The surface at issue was a stretch of helices and loops on Mini-ribonuclease 3, from Clostridia. It offered a binder acidic side chains, exposed hydrophobic patches and several histidines.

The target sequence was: MNDFIELKKDEQEVNMMPPLTWAYVGDCVYELYIRTKLVNETKLKPHALHIEAIKHVKAQAQAETLKKIYDELTEKEQEVVRRGRNAENHHLPKNANVQDYMYSTAFEALIGYLYLTKQNDRLKEILEKE

The starting design, a 94-residue minibinder, was: GEARQLLFIRLYRAQKQILQELFLELFEDLDEDEEDPEAERDYYAAAAYADALREEMLGLFENEGRDPDDLVDEFERRMRRHKREAVARKKARQ

Modelled complex:
């Protein structure tokens, strides 16, 4: 993607990261993708760009995207999603917002994992299914 | 330590989600050239409140050993109350 900074961890080391670390990275990767896509496809000024970006990156939107694509994920990718969803391993959420948060964390964990393991072609495939 | 760092990530992610929702509720109805200075003030106040509340939750974790899950739940409850109040103020002006 960008050779300004190089990850100096191998796949084994990435696999040992907490799923929230994957989501932490995936949050930025997905936002970069959405913002760049909007700049490419529109002439919106910064305020309207931010409004449109939020519609895609908010937890509810990410949760809906994950549910749409889940059956097209590999078995390994589904494992990454399950670990991201269960990153906070002891509340049964009663609130729909908390459920959306759990699924959005899972989506961002998937995005982050693919980025950190340098699976850029696969990441592009996933993001184009949105 | 690692536990504090993970709690920070959890609180920051909740903060981001709630502030994004507030941004939409305050600004989605504005045209490109429209401004709403009171909504802007309320948004920045919510952001400052979120920063302070996050530090409070981290302090409770570090100084009192509070359960991280309880701290995230409390953070979310208080942030969502703050959001609802800001949205109500906007609706009252409309």

The binder's first helix ran from target P18 and L20, past the acidic D27, E31 and E108, to I51 and I54. The following loop reached target K45, and the third helix met target H90 and H91. Each round edited the best design so far, which we will call the template. All structures and changes in binding were predicted by computation, and none was checked by measurement.

## Round 1: Two aromatic substitutions

Consider F23→Y/E28→W. Relative to the template, predicted affinity was about the same, and the edits were dropped. In the first helix, Y23 covered target H50, I51 and I54 just as phenylalanine had. In the loop, W28 gave up a salt bridge to target K55 and only grazed I51. New hydrogen bonds from binder L30 and E32 to target H47 may have compensated.

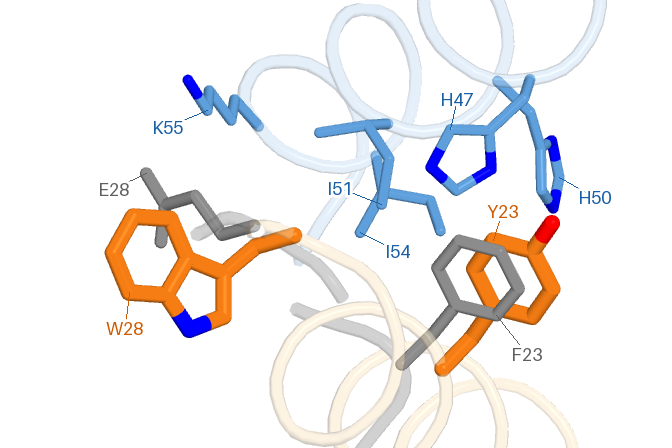
F23→Y/E28→W is shown beside target H47, H50, I51, I54 and K55, with old side chains gray, new ones orange and target residues blue. Only one of the repeated predictions is pictured each time, with dashes for its possible hydrogen bonds; the discussion ignores those that don't recur across predictions.

## Round 2: Positions 5, 15 and 82

Taken as a set, Q5→M/Q15→Y/H82→E appeared neutral for predicted binding, so the template stayed. None of these helical positions held a steady target contact before or after. Binder Y12 gained a hydrogen bond to target D27, with no evident benefit.

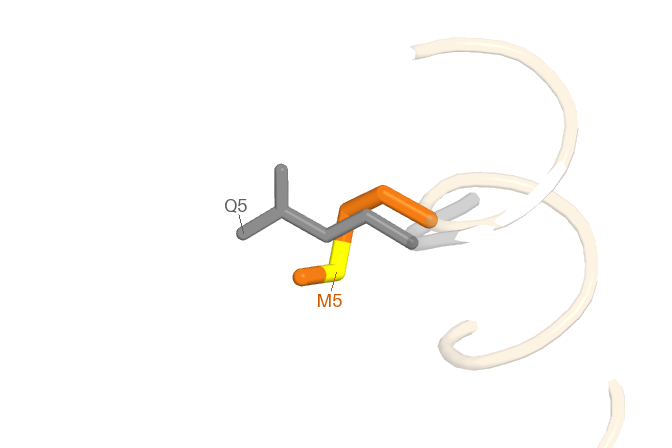
Q5→M is shown, with no target residue near enough to draw.

## Round 3: Along the first helix

The Q17→M/F23→D variant was predicted to bind more tightly than the template, and replaced it. M17 lay against target A59 and Y101, as glutamine had, and its nonpolar chain plausibly suited that methyl group and ring better. D23 lost target I51 but formed a hydrogen bond to H50, while the binder's loop gained hydrogen bonds to target H47. Neither edit could be credited alone.

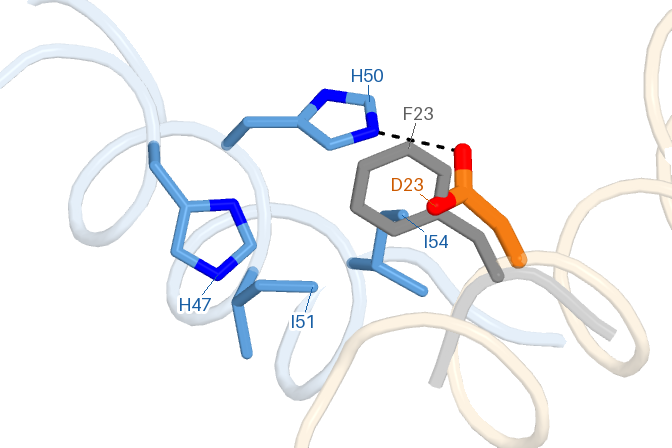
F23→D is shown with target H47, H50, I51 and I54.

## Round 4: A leucine and two aspartates

With L30→T/D70→G/D73→S in place, the binder was predicted to underperform the template by a wide margin. Loop position 30 lost its backbone hydrogen bond to target H47. In the third helix, the aspartates had only brushed the target's H90–H91 pair, and little of that contact survived. Glycine may also have loosened the helix. The edits were discarded.

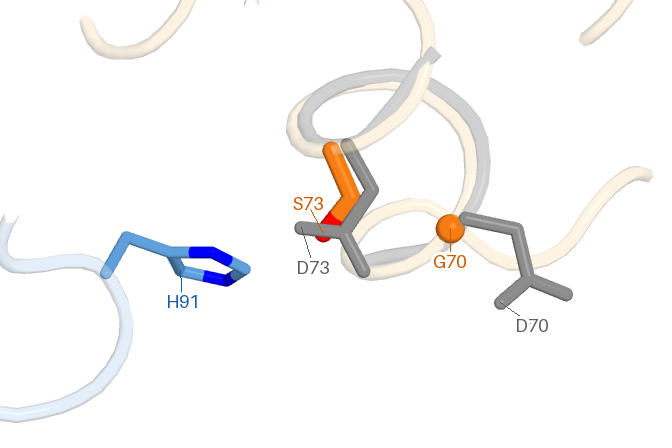
D73→S and D70→G are shown near target H91, with the old binder laid onto the new pose.

## Round 5: Positions 9 and 13

The binder with I9→M/R13→N was a far weaker predicted hit than the template, and was set aside. From the first helix, R13 had made salt bridges to target E88 and E108 and a hydrogen bond to T105. Short, neutral asparagine kept none of them, which probably mattered most. M9 added target Y24 to its contact with L20, but the whole binder sat differently.

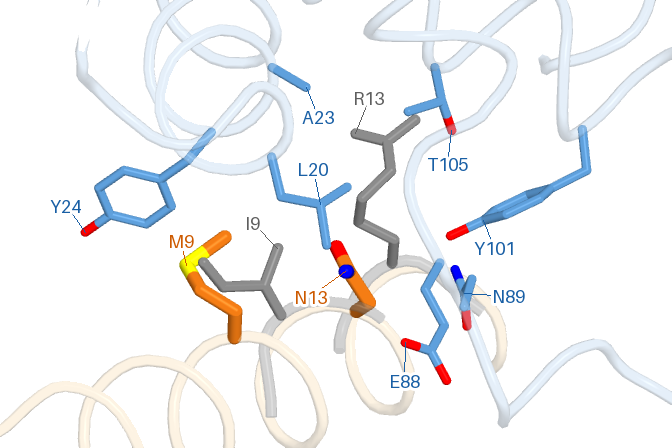
R13→N and I9→M are shown with target L20, A23, Y24, E88, N89, Y101 and T105.

## Round 6: Charges for alanines

After A48→E/A88→R, the binder was expected to bind about as before, and the template was kept. These sites in the second and third helices had no lasting contact with the target, and the new charges found no partners there.

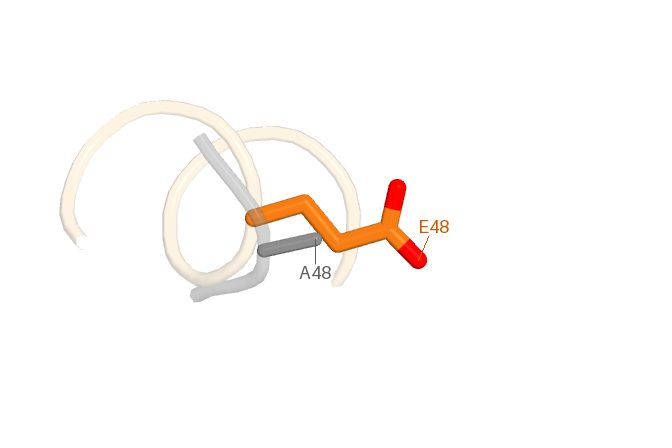
A48→E is shown, with no target residue within drawing range.

## Round 7: Positions 6 and 76

Consider L6→Y/E76→L. Predicted affinity was neither clearly raised nor lowered, so neither edit was kept. Early in the first helix, Y6 retained target L20 but lost P18. In the third, L76 added target V98 to its contact with Y101. The hydrophobic contacts gained and lost may have balanced out.

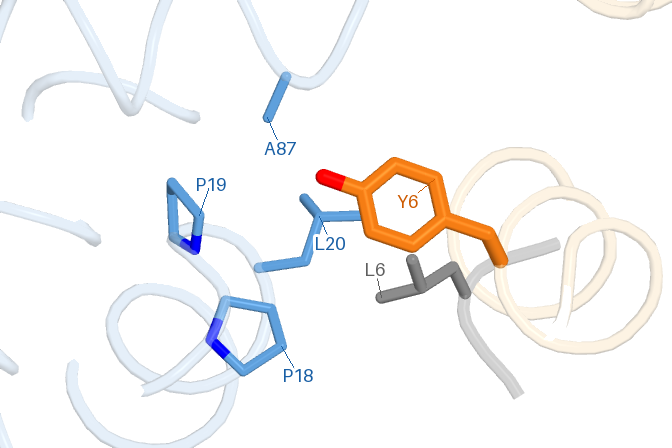
L6→Y is shown with target P18, P19, L20 and A87.

## Round 8: Three edits in the first helix

Taken together, Y12→H/D23→Y/E25→D appeared to favor binding in the prediction, and this became the template. Y23 gave up aspartate's hydrogen bond to target H50 but spread across H50, I51 and I54, restoring a ring to a largely hydrophobic patch. H12 and D25 made no steady target contact, so tyrosine seemed the likeliest contributor, although the third helix also gained contacts with target H90 and H91.

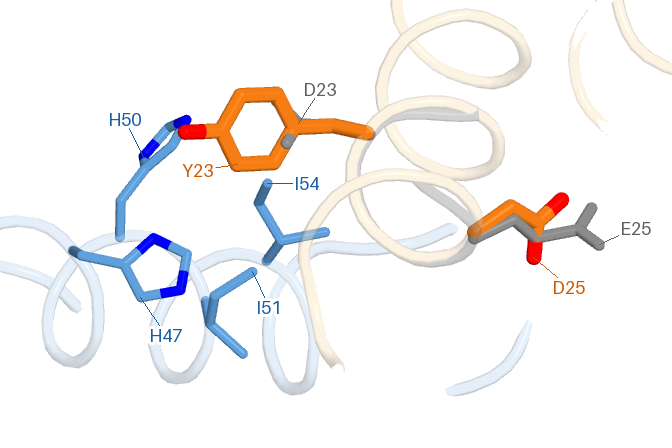
D23→Y and E25→D are shown with target H47, H50, I51 and I54.

## Round 9: Facing the histidine pair

The complex with the D67→L/D73→E variant was computed to be less tight, and the template stood. In the binder's loop, leucine could not replace the hydrogen bond from D67 to target H91. D73 had hydrogen-bonded to target H90 and the backbone of H91, whereas E73 merely rested against target L92. Since glutamate kept the charge, the lost bonds suggested that reach mattered here.

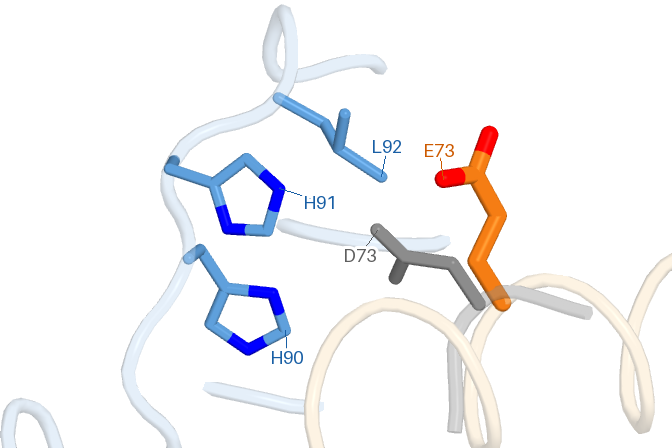
D73→E is shown with target H90, H91 and L92.

## Round 10: Positions 17, 20 and 23

With M17→V/Q20→I/Y23→W in place, the binder was predicted to fall far short of the template, and was dropped. It could not be placed reliably on the target, so no new contacts could explain the result. The old residues had met target A59, Y101 and the patch around I54. Two beta-branched side chains and a larger ring may have fitted that surface poorly.

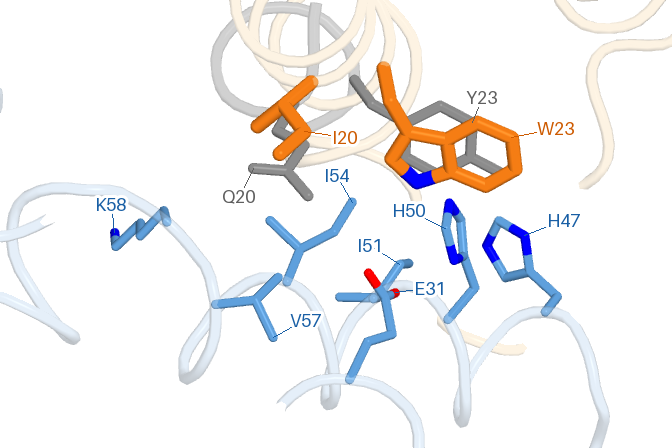
Y23→W and Q20→I are shown with target E31, H47, H50, I51, I54, V57 and K58.

## Round 11: Positions 13 and 32

The binder with R13→G/E32→D was a weaker predicted hit, leaving the template unchanged. Glycine erased arginine's links to target E88, T105 and E108. In the loop, the shorter D32 still touched target K45 but no longer hydrogen-bonded to the backbone of H47 and A48. Either loss could have contributed.

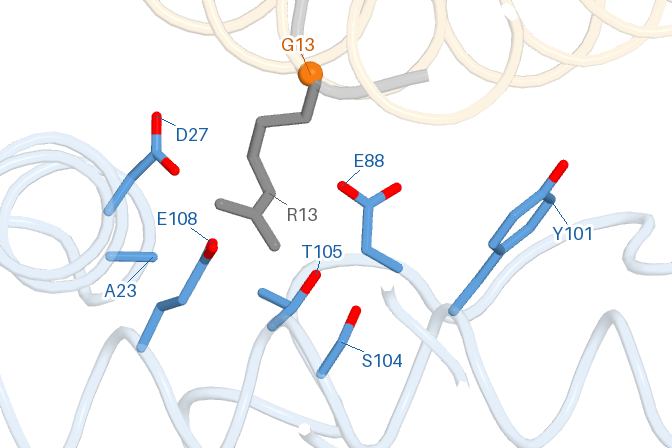
R13→G is shown with target A23, D27, E88, Y101, S104, T105 and E108.

## Round 12: Valine and proline

After E32→V/D73→P, the binder was expected to bind far more loosely, and was discarded. Both acids had accepted hydrogen bonds from the target's backbone, which neither new side chain could do. V32 lost target K45, H47 and A48, and P73 retained only a contact with target L92. Proline may also have distorted the third helix.

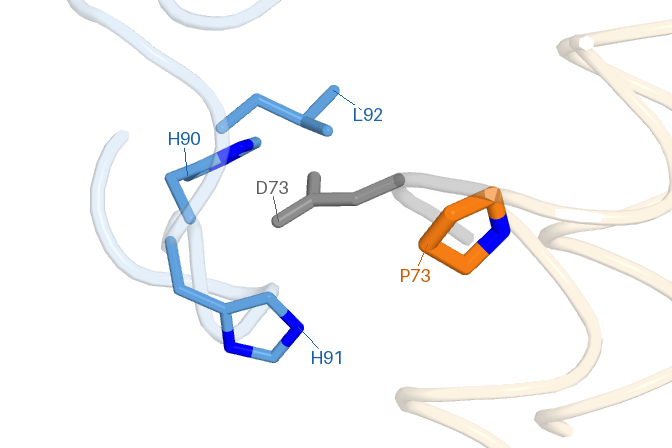
D73→P is shown with target H90, H91 and L92.

## Round 13: Positions 13 and 76

Taken as a pair, R13→Y/E76→G appeared to disfavor predicted binding strongly, and was not kept. Y13 hydrogen-bonded to target E108 and the backbone of A23 and Y24, but a neutral ring could not reproduce arginine's salt bridges. The binder shifted, and its R10 lost target L20, E88 and N89. G76 gave up only glancing contacts, though it may have made the third helix less stable.

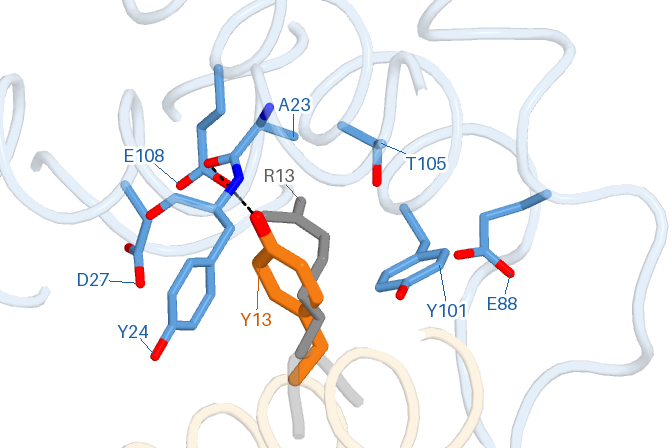
R13→Y is shown with target A23, Y24, D27, E88, Y101, T105 and E108.

## Round 14: One edit in each helix

The Q15→G/A50→S/A88→R variant was modelled as binding far less tightly, so the template remained. None of these positions steadily touched the target, and a lost hydrogen bond from binder E32 to target A48 hardly explained so large a drop. A88→R had been tolerated in round 6, pointing tentatively to glycine and serine, which favor helices less than the residues they replaced.

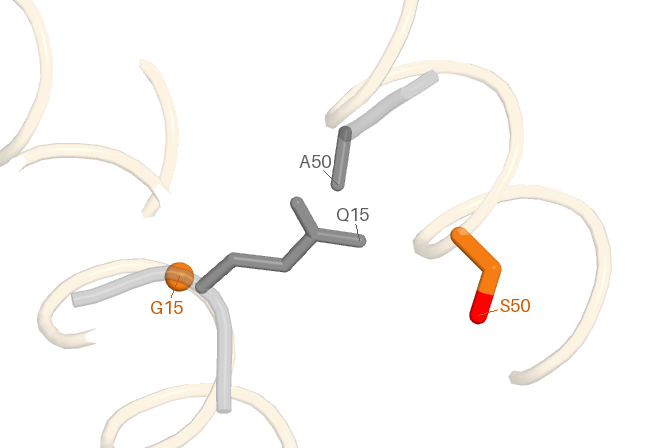
Q15→G and A50→S are shown, with no target residue close enough to draw.

## Round 15: Positions 10, 76 and 77

With R10→Q/E76→N/R77→W in place, the binder was predicted to underperform the template, and was set aside. Q10 stayed against target L20 but lost arginine's salt bridge to E88 and hydrogen bond to the backbone of N89. That seemed the likeliest cost, since binder positions 76 and 77, in the third helix, had only skimmed the target.

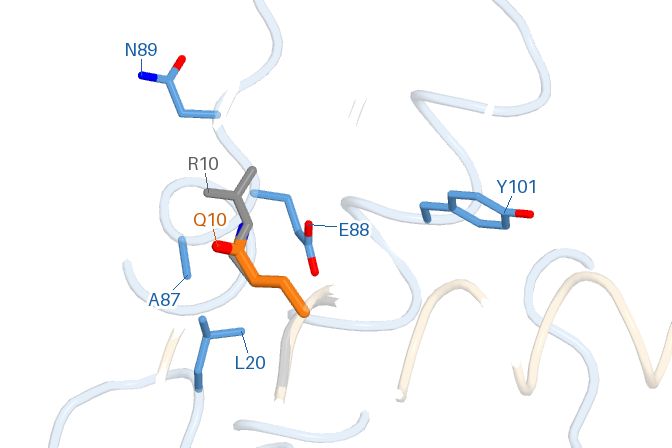
R10→Q is shown with target L20, A87, E88, N89 and Y101.

## Round 16: Positions 20 and 80

The binder with Q20→Y/R80→H was a stronger predicted hit and became the template. In the first helix, Q20 had leaned only on target I54. Y20 also reached target V57 and hydrogen-bonded to E31, its ring and hydroxyl apparently suiting a hydrophobic patch with an acidic edge. In the third helix, H80 kept target N97 and added a hydrogen bond to Y101. Either edit, or both, could have brought the gain.

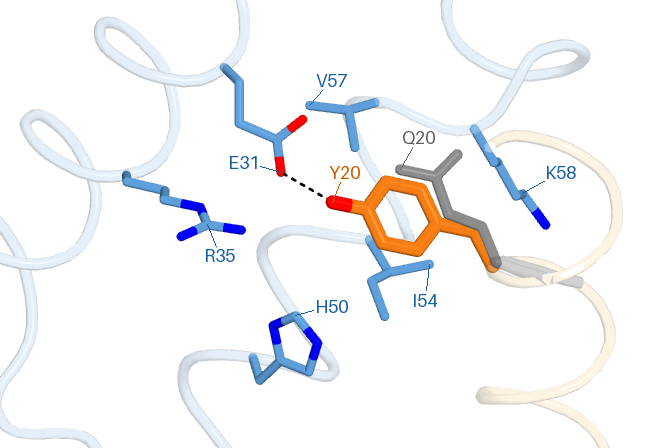
Q20→Y is shown with target E31, R35, H50, I54, V57 and K58.

## Round 17: Two shorter side chains

Consider M17→V/E28→D. Predicted affinity was sharply lowered, and the template stayed. M17 had spanned target K58, A59 and Y101, while valine reached only Y101. D28 kept the salt bridge to target K55 but lost I51, and binder R10 lost its bonds to target E88 and N89. Valine at 17 had also featured in round 10, which cast suspicion on it without isolating it.

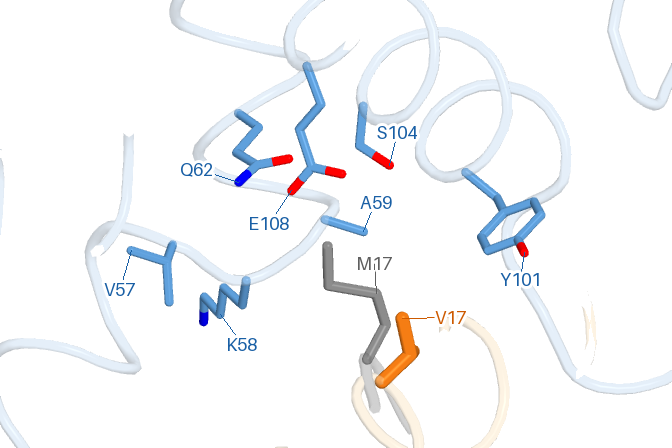
M17→V is shown with target V57, K58, A59, Q62, Y101, S104 and E108.

## Round 18: Within the loop

After E28→L/L30→A, the binder was expected to bind more loosely, and the edits were dropped. L28 lost the salt bridge to target K55 and only grazed I51 and K55, while A30 preserved the backbone hydrogen bond to target H47. The bridge may have mattered, but round 1 had lost it without a net penalty, so removing the leucine side chain at 30 may have counted too.

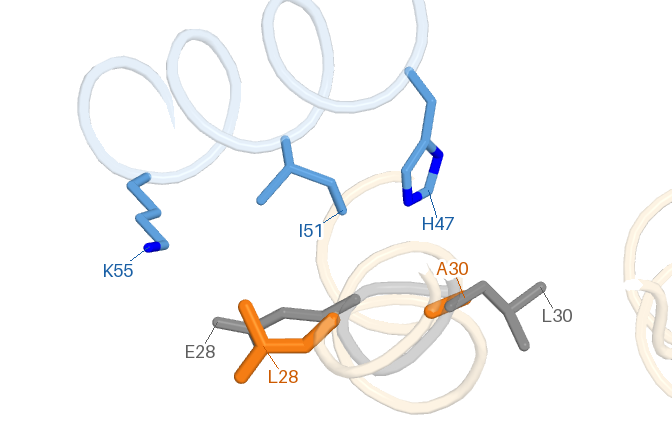
E28→L/L30→A is shown with target H47, I51 and K55.

## The resulting design

The best design came from round 16 and carried Y12→H/Q17→M/Q20→Y/F23→Y/E25→D/R80→H relative to the start. Its predicted binding was far better than the starting design's, and its interface was modelled with confidence.

Its sequence was: GEARQLLFIRLHRAQKMILYELYLDLFEDLDEDEEDPEAERDYYAAAAYADALREEMLGLFENEGRDPDDLVDEFERRMHRHKREAVARKKARQ

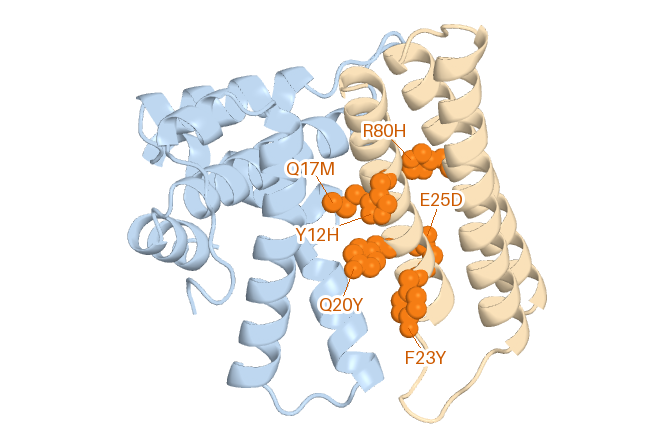
The whole final complex is shown with the target pale blue, the binder pale orange and side chains that differ from the start as orange spheres.

## What the target wanted

The predictions favored a first helix that met the target's acids with long, positive side chains. Binder R10 paired with target E88, R13 with target E88 and E108, and the unedited K16 with target D27 and E31. Around these, binder L6 and I9 flanked target L20, and a flexible methionine at 17 reached target A59 and Y101. Tyrosines at 20 and 23, with binder L24, covered the patch around target I54.

At the edges, the favored designs used acids of particular lengths: glutamate at 28 for target K55, glutamate at 32 for the backbone of target H47 and A48, and aspartates at 67, 69 and 73 for the target's N89–L92 loop. Histidine at 80 offered a hydrogen bond to target Y101.

The predictions argued against replacing either arginine, putting valine at 17, changing the acids at 32 or 73, or introducing glycine or proline into helices, even away from the interface. Because every round combined edits, these preferences remained inferences about individual positions.